# Shaping a minibinder for the small subunit of exodeoxyribonuclease 7

A lone arginine stands partway along this binding site, a positive charge amid a long, largely hydrophobic stretch of helical surface. It belongs to our target, the exodeoxyribonuclease 7 small subunit from Actinomycetota. The structures and outcomes described here are computed predictions, plausible but untested by experiment.

Target sequence: MSGDDTPAPGTPVSFEEALGRLDRIVARLEGGEVGLEEALQLFEEGQRQVAVCRERLTAAKERIEELTGTSGDRPNQDAGDENPF

Starting binder: EKEKEKEKEKEKEKEKIKKIFKKFKSEIKATISLIKKLMKILEKIIEINDDNDDDDEEEEELLEAFEKNLEFITEYEEMLEDVKRKAKELIKQ

In silico complex, binder last:
Amino acid sequence: MSGDDTPAPGTPVSFEEALGRLDRIVARLEGGEVGLEEALQLFEEGQRQVAVCRERLTAAKERIEELTGTSGDRPNQDAGDENPF
Amino acid sequence: EKEKEKEKEKEKEKEKIKKIFKKFKSEIKATISLIKKLMKILEKIIEINDDNDDDDEEEEELLEAFEKNLEFITEYEEMLEDVKRKAKELIKQ
Repeated sequence: MSGDDTPAPGTPVSFEEALGRLDRIVARLEGGEVGLEEALQLFEEGQRQVAVCRERLTAAKERIEELTGTSGDRPNQDAGDENPF
Repeated sequence: EKEKEKEKEKEKEKEKIKKIFKKFKSEIKATISLIKKLMKILEKIIEINDDNDDDDEEEEELLEAFEKNLEFITEYEEMLEDVKRKAKELIKQ
């Protein structure tokens, strides 16, 4: 752990945290009357969290394709590591 | 007479904003559902490869469904940006 994994300022949160934030945003919007200014902040935050989720899902698919060989020739891995993690 | 027209205009603006909020809420809820569906699709693809069931046709169908649902999310993001912009314009009035 040499610290090269340290996220830069403004780095998106984890997928699970982003999804949890989205659930909370919906609950806030459903729970009662929301002021216009707060609603805008919720919209902006929601938009950011959706982008995080989309980017993470895209990266996950690309990694799965890489491990299964779908993006190119299928690797010869009959007896081998089949765990994408 | 002028004051009544201004009050009607303000009420119409409030209704526009209210519709924008309702639409935005509906769109973000649909987007969350799609995100969760995409997660399940990826989990299924992993299961296919993990069970030594090399059904390439099913995997290809799942990847196609993933891409289709991902495009829907991108479309929602564009709609959300437009709705957000319109809401900001109404607030600045």

The binder has 93 residues and two helices. The first lays mostly hydrophobic side chains along the target. The second mixes packing with polar contacts, including a salt bridge from its Glu77 to that arginine, Arg54. Each candidate is made from, and compared with, the best design so far, called the reference.

Candidate 1. The I32W/I91F variant, modelled with the target, is seemingly a weaker binder. In the reference, binder Ile32 rests on target Leu22, and binder Ile91 on target Leu36 and Leu40. Aromatic rings may be too bulky for one or both spots, but the variant has no reliable placement in which to check.

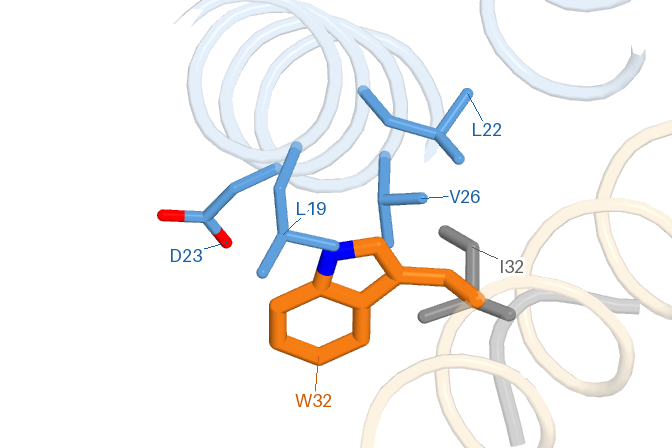
The I32W edit near target Leu19, Leu22, Asp23 and Val26, with the old side chain in gray, the new one in orange and target residues in blue. These views use one predicted model apiece and draw its polar contacts as dashes; the description keeps to bonds found in a majority of the models.

Candidate 2. Modelling suggests that, upon F24I/F66P, the binder loses much of its affinity, and its position becomes uncertain. The edits remove rings that cover target Phe43 and target Leu57 and Lys61, respectively. Proline also lacks the backbone hydrogen-bond donor a helix relies on, so it may distort the second helix.

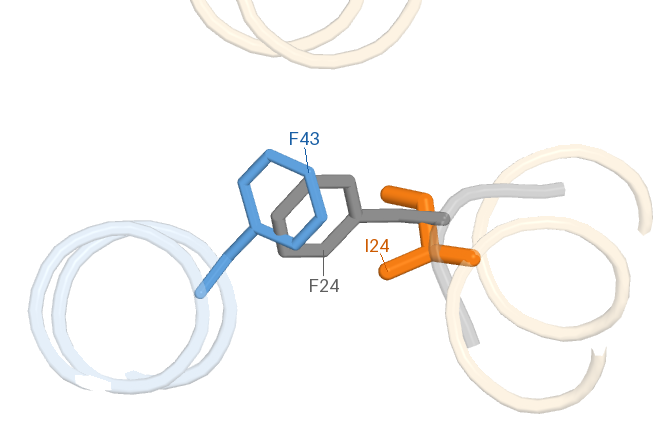
The F24I edit beside target Phe43.

Candidate 3. For F66D/E67Y, the predicted strength of binding shrinks sharply. Aspartate puts a charge where binder Phe66 meets target Leu57 and Lys61, while tyrosine cannot reproduce binder Glu67's salt bridge to that lysine. Either could hurt, and no dependable complex emerges to distinguish them.

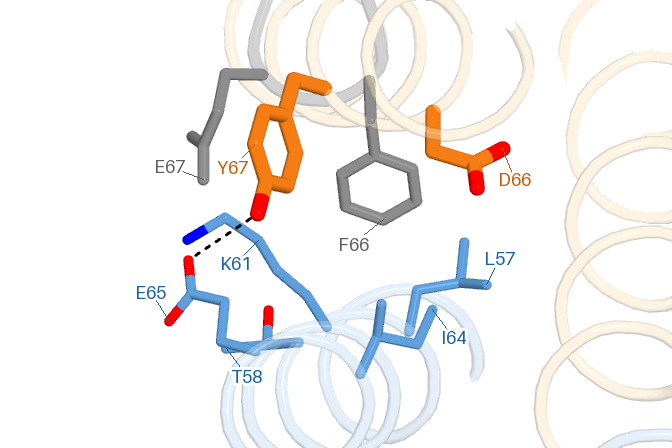
The F66D/E67Y edits with target Leu57, Thr58, Lys61, Ile64 and Glu65.

Candidate 4. The modelled I28V/E60D variant appears to bind more weakly. Binder Ile28, in the first helix, reaches target Leu22 and Gly46, whereas valine meets target Val26 instead. Glycine leaves room that the longer isoleucine may fill better. Binder position 60 has no lasting contact either way, though its edit could still contribute.

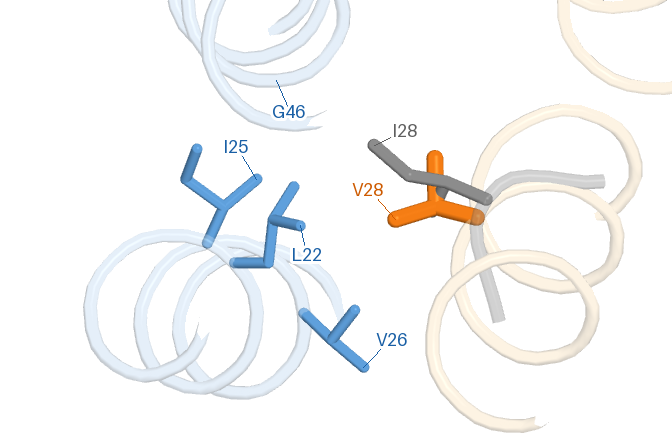
The I28V edit among target Leu22, Ile25, Val26 and Gly46.

Candidate 5. Upon E59H/E77D, the binder is predicted to lose affinity. Binder Glu77 lies against target Val50 and Arg54 and hydrogen-bonds to the backbone of Ala51. Aspartate keeps the Arg54 salt bridge but trades the rest for packing on target Gln47, hinting that reach matters as well as charge. Binder position 59 only grazes the target before and after.

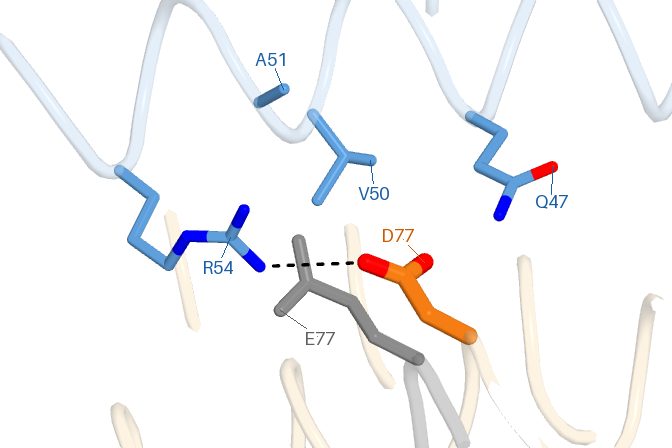
The E77D edit with target Gln47, Val50, Ala51 and Arg54.

Candidate 6. For E60H/I73D, computed binding strength falls. Binder Glu60 has no steady partner, but binder Ile73 leans on target Arg54. An acid might seem a natural match, yet arginine also has a hydrocarbon stem that isoleucine may suit better. This is tentative, since the variant cannot be placed with confidence.

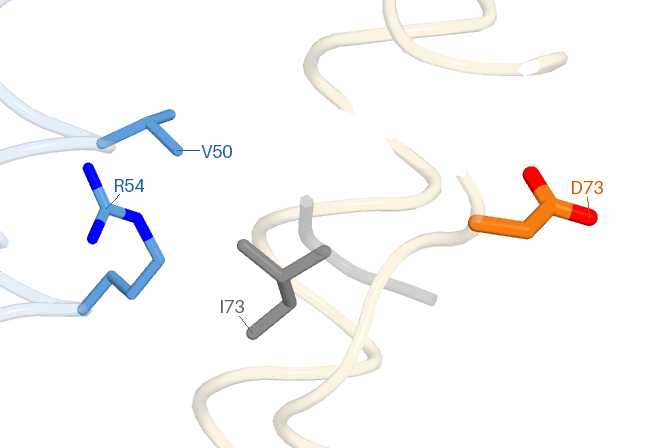
The I73D edit near target Val50 and Arg54, with the variant laid onto the reference's pose.

Candidate 7. Modelled in complex, E67R/E77G looks like a weaker binder, with no settled orientation. The edits remove the acids that pair with target Lys61 and Arg54. The new arginine may also repel the lysine, and glycine tends to loosen a helix.

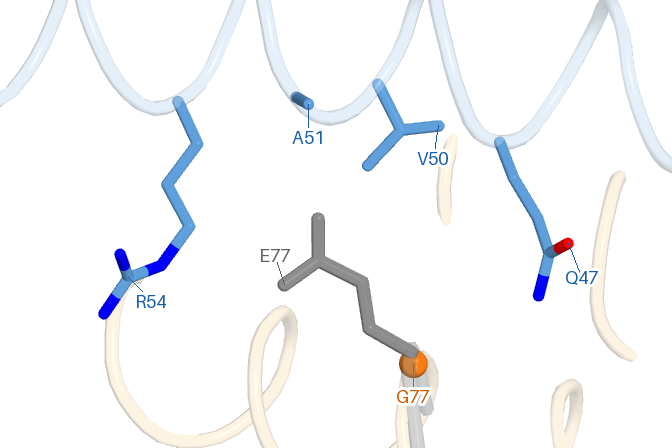
The E77G edit facing target Gln47, Val50, Ala51 and Arg54.

Candidate 8. Modelling suggests that, upon K36L/E67D, the binder roughly retains its affinity, and the reference stays. Binder Leu36 gives up the lysine's salt bridge to target Asp23 and only brushes target Leu19. Binder Asp67 stops packing against target Lys61 but still pairs with its charge. The lost contacts seem dispensable here.

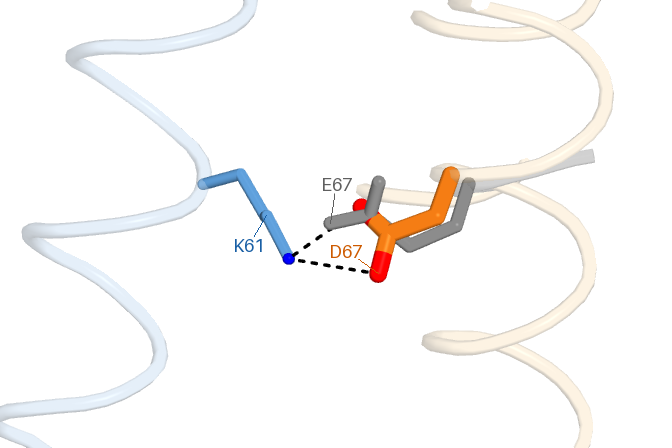
The E67D edit beside target Lys61.

Candidate 9. For I35Y/E77D, the expected strength of binding drops. Binder Ile35 nestles among target Phe15, Leu19 and Cys53, where tyrosine may be too large, and the acid facing target Arg54 is again shortened. Without a trustworthy arrangement of the complex, the cause remains open.

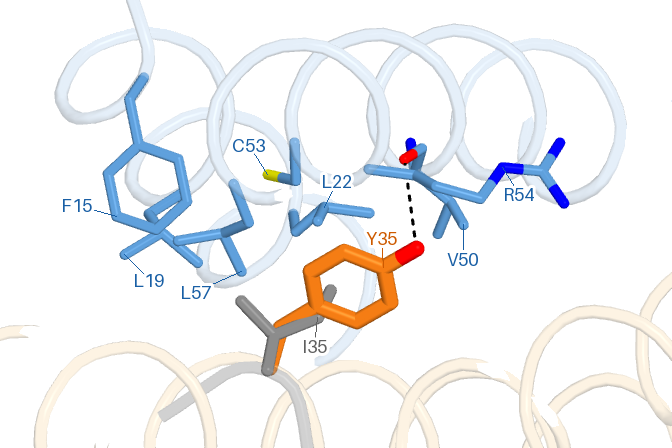
The I35Y edit amid target residues including Phe15, Leu19, Cys53 and Leu57.

Candidate 10. The I32N/E81H variant is, as modelled, a weaker binder. Binder Asn32 still meets target Leu22, adds Val26 and hydrogen-bonds to Asp23. Binder His81 rests against target Gln47 without the glutamate's hydrogen bond. That loss, or the cost of partly burying an amide, may outweigh the new contacts.

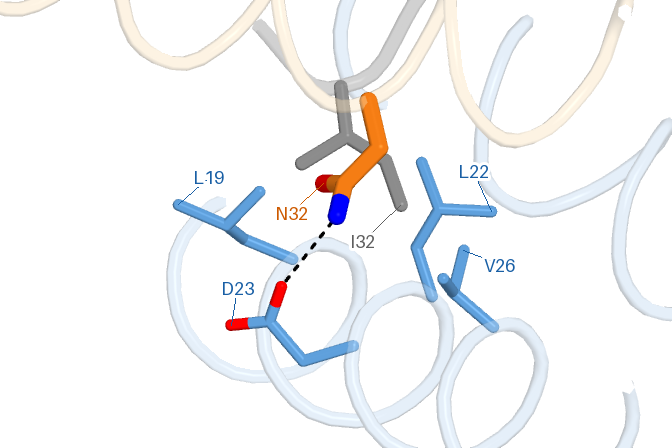
The I32N edit with target Leu19, Leu22, Asp23 and Val26.

Candidate 11. Upon L38V/K84S, the binder is predicted to gain a great deal of affinity. Binder Val38, in the first helix, still touches target Leu57. Ser84, in the second, keeps a hydrogen bond to target Gln47 but leaves target Glu44. Elsewhere, binder Leu42, Ile45 and Leu70 pick up target Ala60, Ile64 and Leu57, respectively, while some nearby contacts lapse. Smaller side chains may let the helices settle differently, though neither edit can be credited alone. Both enter the new reference.

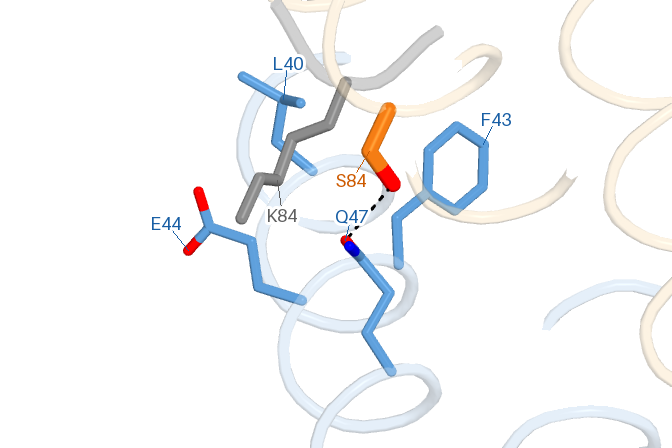
The K84S edit with target Leu40, Phe43, Glu44 and Gln47.

Candidate 12. For I32E/F66L, predicted binding strength persists at about the same level, so neither edit is kept. Binder Glu32 still lies on target Leu22 and hydrogen-bonds to the backbone of target Asp23, perhaps offsetting repulsion between the acids. Binder Leu66 preserves the packing on target Lys61, suggesting that a ring is optional there.

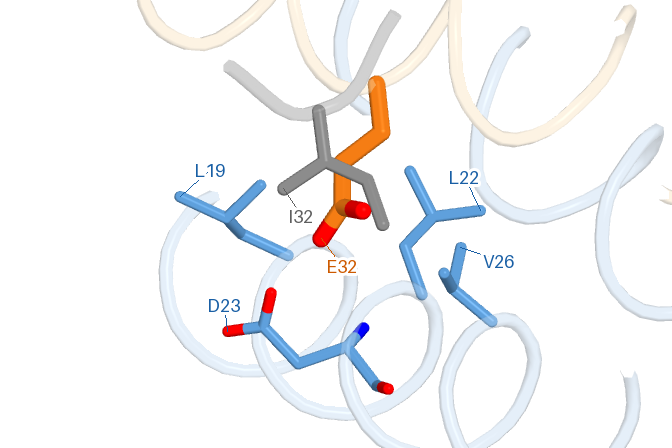
The I32E edit near target Leu19, Leu22, Asp23 and Val26.

Candidate 13. The E61K/L63N variant, modelled with the target, is seemingly a stronger binder and becomes the reference. Both positions lie early in the second helix. Binder residue 61 makes no sustained contact, and residue 63 goes from skimming target Ile64 to skimming target Lys61. The first helix gains packing on target Val50, Leu57 and Lys61, while salt bridges to target Asp23 and Lys61 disappear. The edited residues' own contacts do not explain the gain.

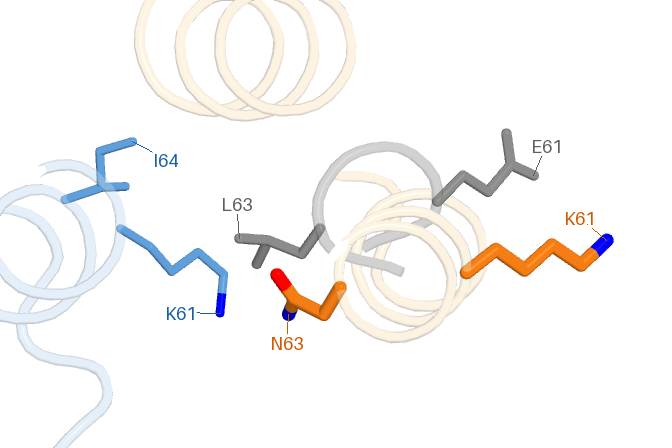
The binder's E61K/L63N edits with target Lys61 and Ile64.

Candidate 14. Modelling suggests that I28V/E77K costs the binder much of its affinity. Binder Val28 again exchanges target Leu22 and Gly46 for Val26. Binder Lys77 touches target Val50 and Ala51 but no longer Arg54, whose positive charge plausibly repels it.

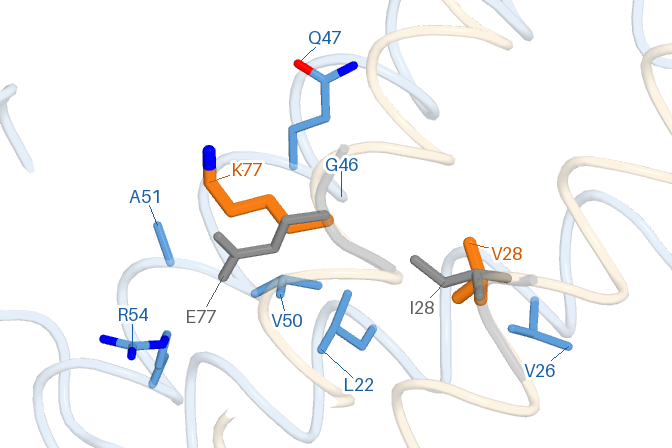
The I28V/E77K edits with target residues including Leu22, Val26, Gly46, Val50 and Arg54.

Candidate 15. For I20F/F21N, computed binding strength holds about steady, and the reference is unchanged. Binder position 20 stays against target Phe43. Binder Asn21 gives up the ring's packing on target Val34, Ala39 and Phe43, but meets Leu29 and hydrogen-bonds to the Val34 backbone. That bond, or the new ring next door, may compensate.

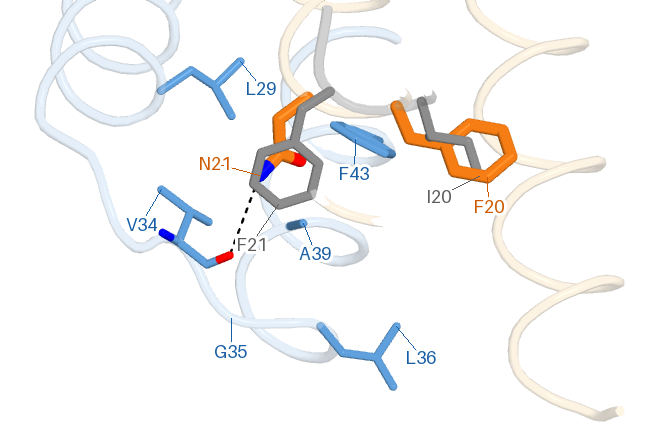
The I20F/F21N edits with target residues including Leu29, Val34, Ala39 and Phe43.

Candidate 16. The modelled I45L/L80M variant appears to bind more strongly, and both edits carry forward. Binder position 45 lies against target Lys61 before and after. In the second helix, Leu80 hardly reaches the target, while Met80 settles on target Phe43 and Gln47. Methionine's length and flexibility offer a likely explanation, although the edit is not tested alone.

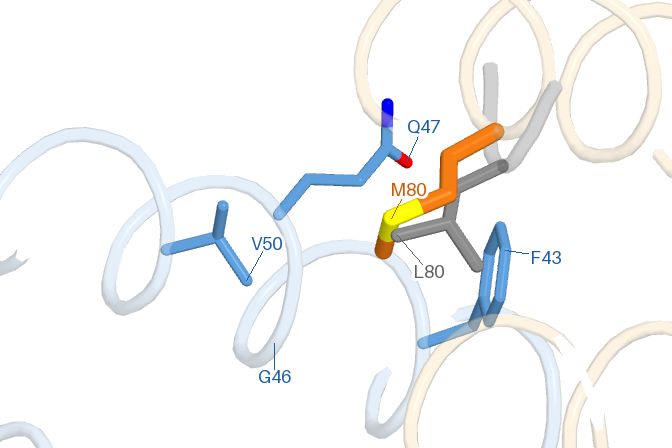
The L80M edit with target Phe43, Gly46, Gln47 and Val50.

Candidate 17. Upon E77A/S84Q, the binder suffers a large predicted loss of affinity. Binder Ala77 loses both the packing and the salt bridge with target Arg54, and scarcely reaches Val50. Binder Gln84 gains contact with target Phe43 and hydrogen bonds to Glu44 and Gln47. These may fail to make up for the glutamate, or renewed bulk at position 84 may carry its own cost.

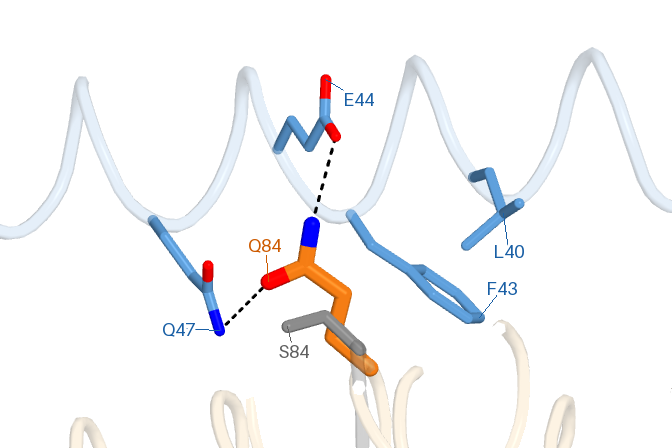
The S84Q edit with target Leu40, Phe43, Glu44 and Gln47.

Candidate 18. For K29G/L42M, the expected strength of binding falls steeply. Binder Gly29 loses the lysine's salt bridge to target Glu30 and most of its contact with Val26, and may destabilize the first helix. Binder Met42 keeps target Leu57, Lys61 and Ile64 and adds Ala60. The contacts point toward the glycine, without ruling out the methionine.

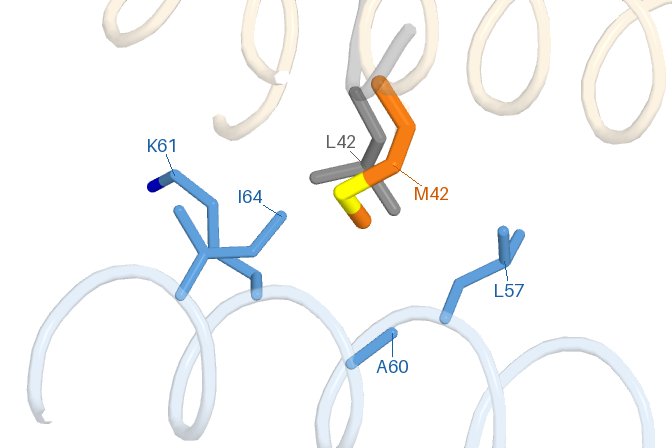
The L42M edit among target Leu57, Ala60, Lys61 and Ile64.

The best design overall is candidate 16, which carries L38V/I45L/E61K/L63N/L80M/K84S. It is predicted to bind far better than the start, with a confidently modelled interface.

Final binder: EKEKEKEKEKEKEKEKIKKIFKKFKSEIKATISLIKKVMKILEKLIEINDDNDDDDEEEEKLNEAFEKNLEFITEYEEMMEDVSRKAKELIKQ

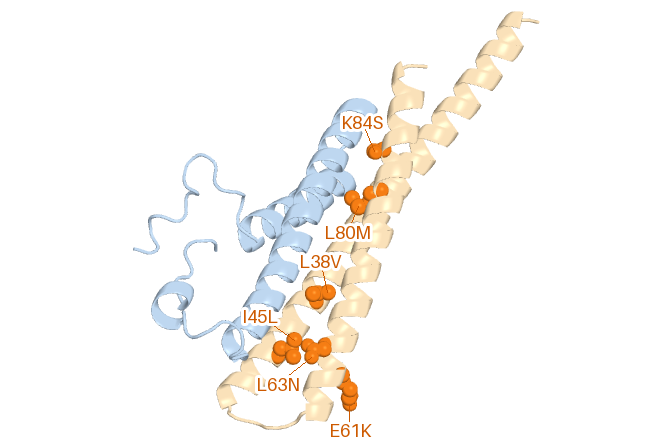
The whole final complex, with the target in pale blue, the binder in pale orange and side chains that differ from the start as orange spheres.

What does this target want? The predictions favor a long hydrophobic face on the binder's first helix. Its Phe21, Phe24 and Ile28 cover the region around target Leu36, Ala39 and Phe43. Binder Ile32, Ile35 and Met39 cover target Leu22 and Phe15, and binder Val38, Leu42 and Leu45 continue along target Leu57 to Ile64. Alongside this face, binder Lys29 pairs with target Glu30.

On the second helix, the predictions favor glutamate at 77, facing target Arg54: every candidate that replaces it fares worse, though always with a second edit present. They also favor hydrophobic side chains at 66, 73 and 91, and methionine at 80 to reach target Phe43. Small residues at 38 and 84 are favored as a pair, as are lysine at 61 and asparagine at 63.

With the same caution about paired edits, the predictions argue against proline or glycine at helical contact positions, large aromatics at binder positions 32, 35 and 91, aspartate at 66 or 73, and a shorter side chain at 28. Some polar replacements appear tolerable at 21 and 32, but extra hydrogen bonds do not by themselves bring stronger predicted binding.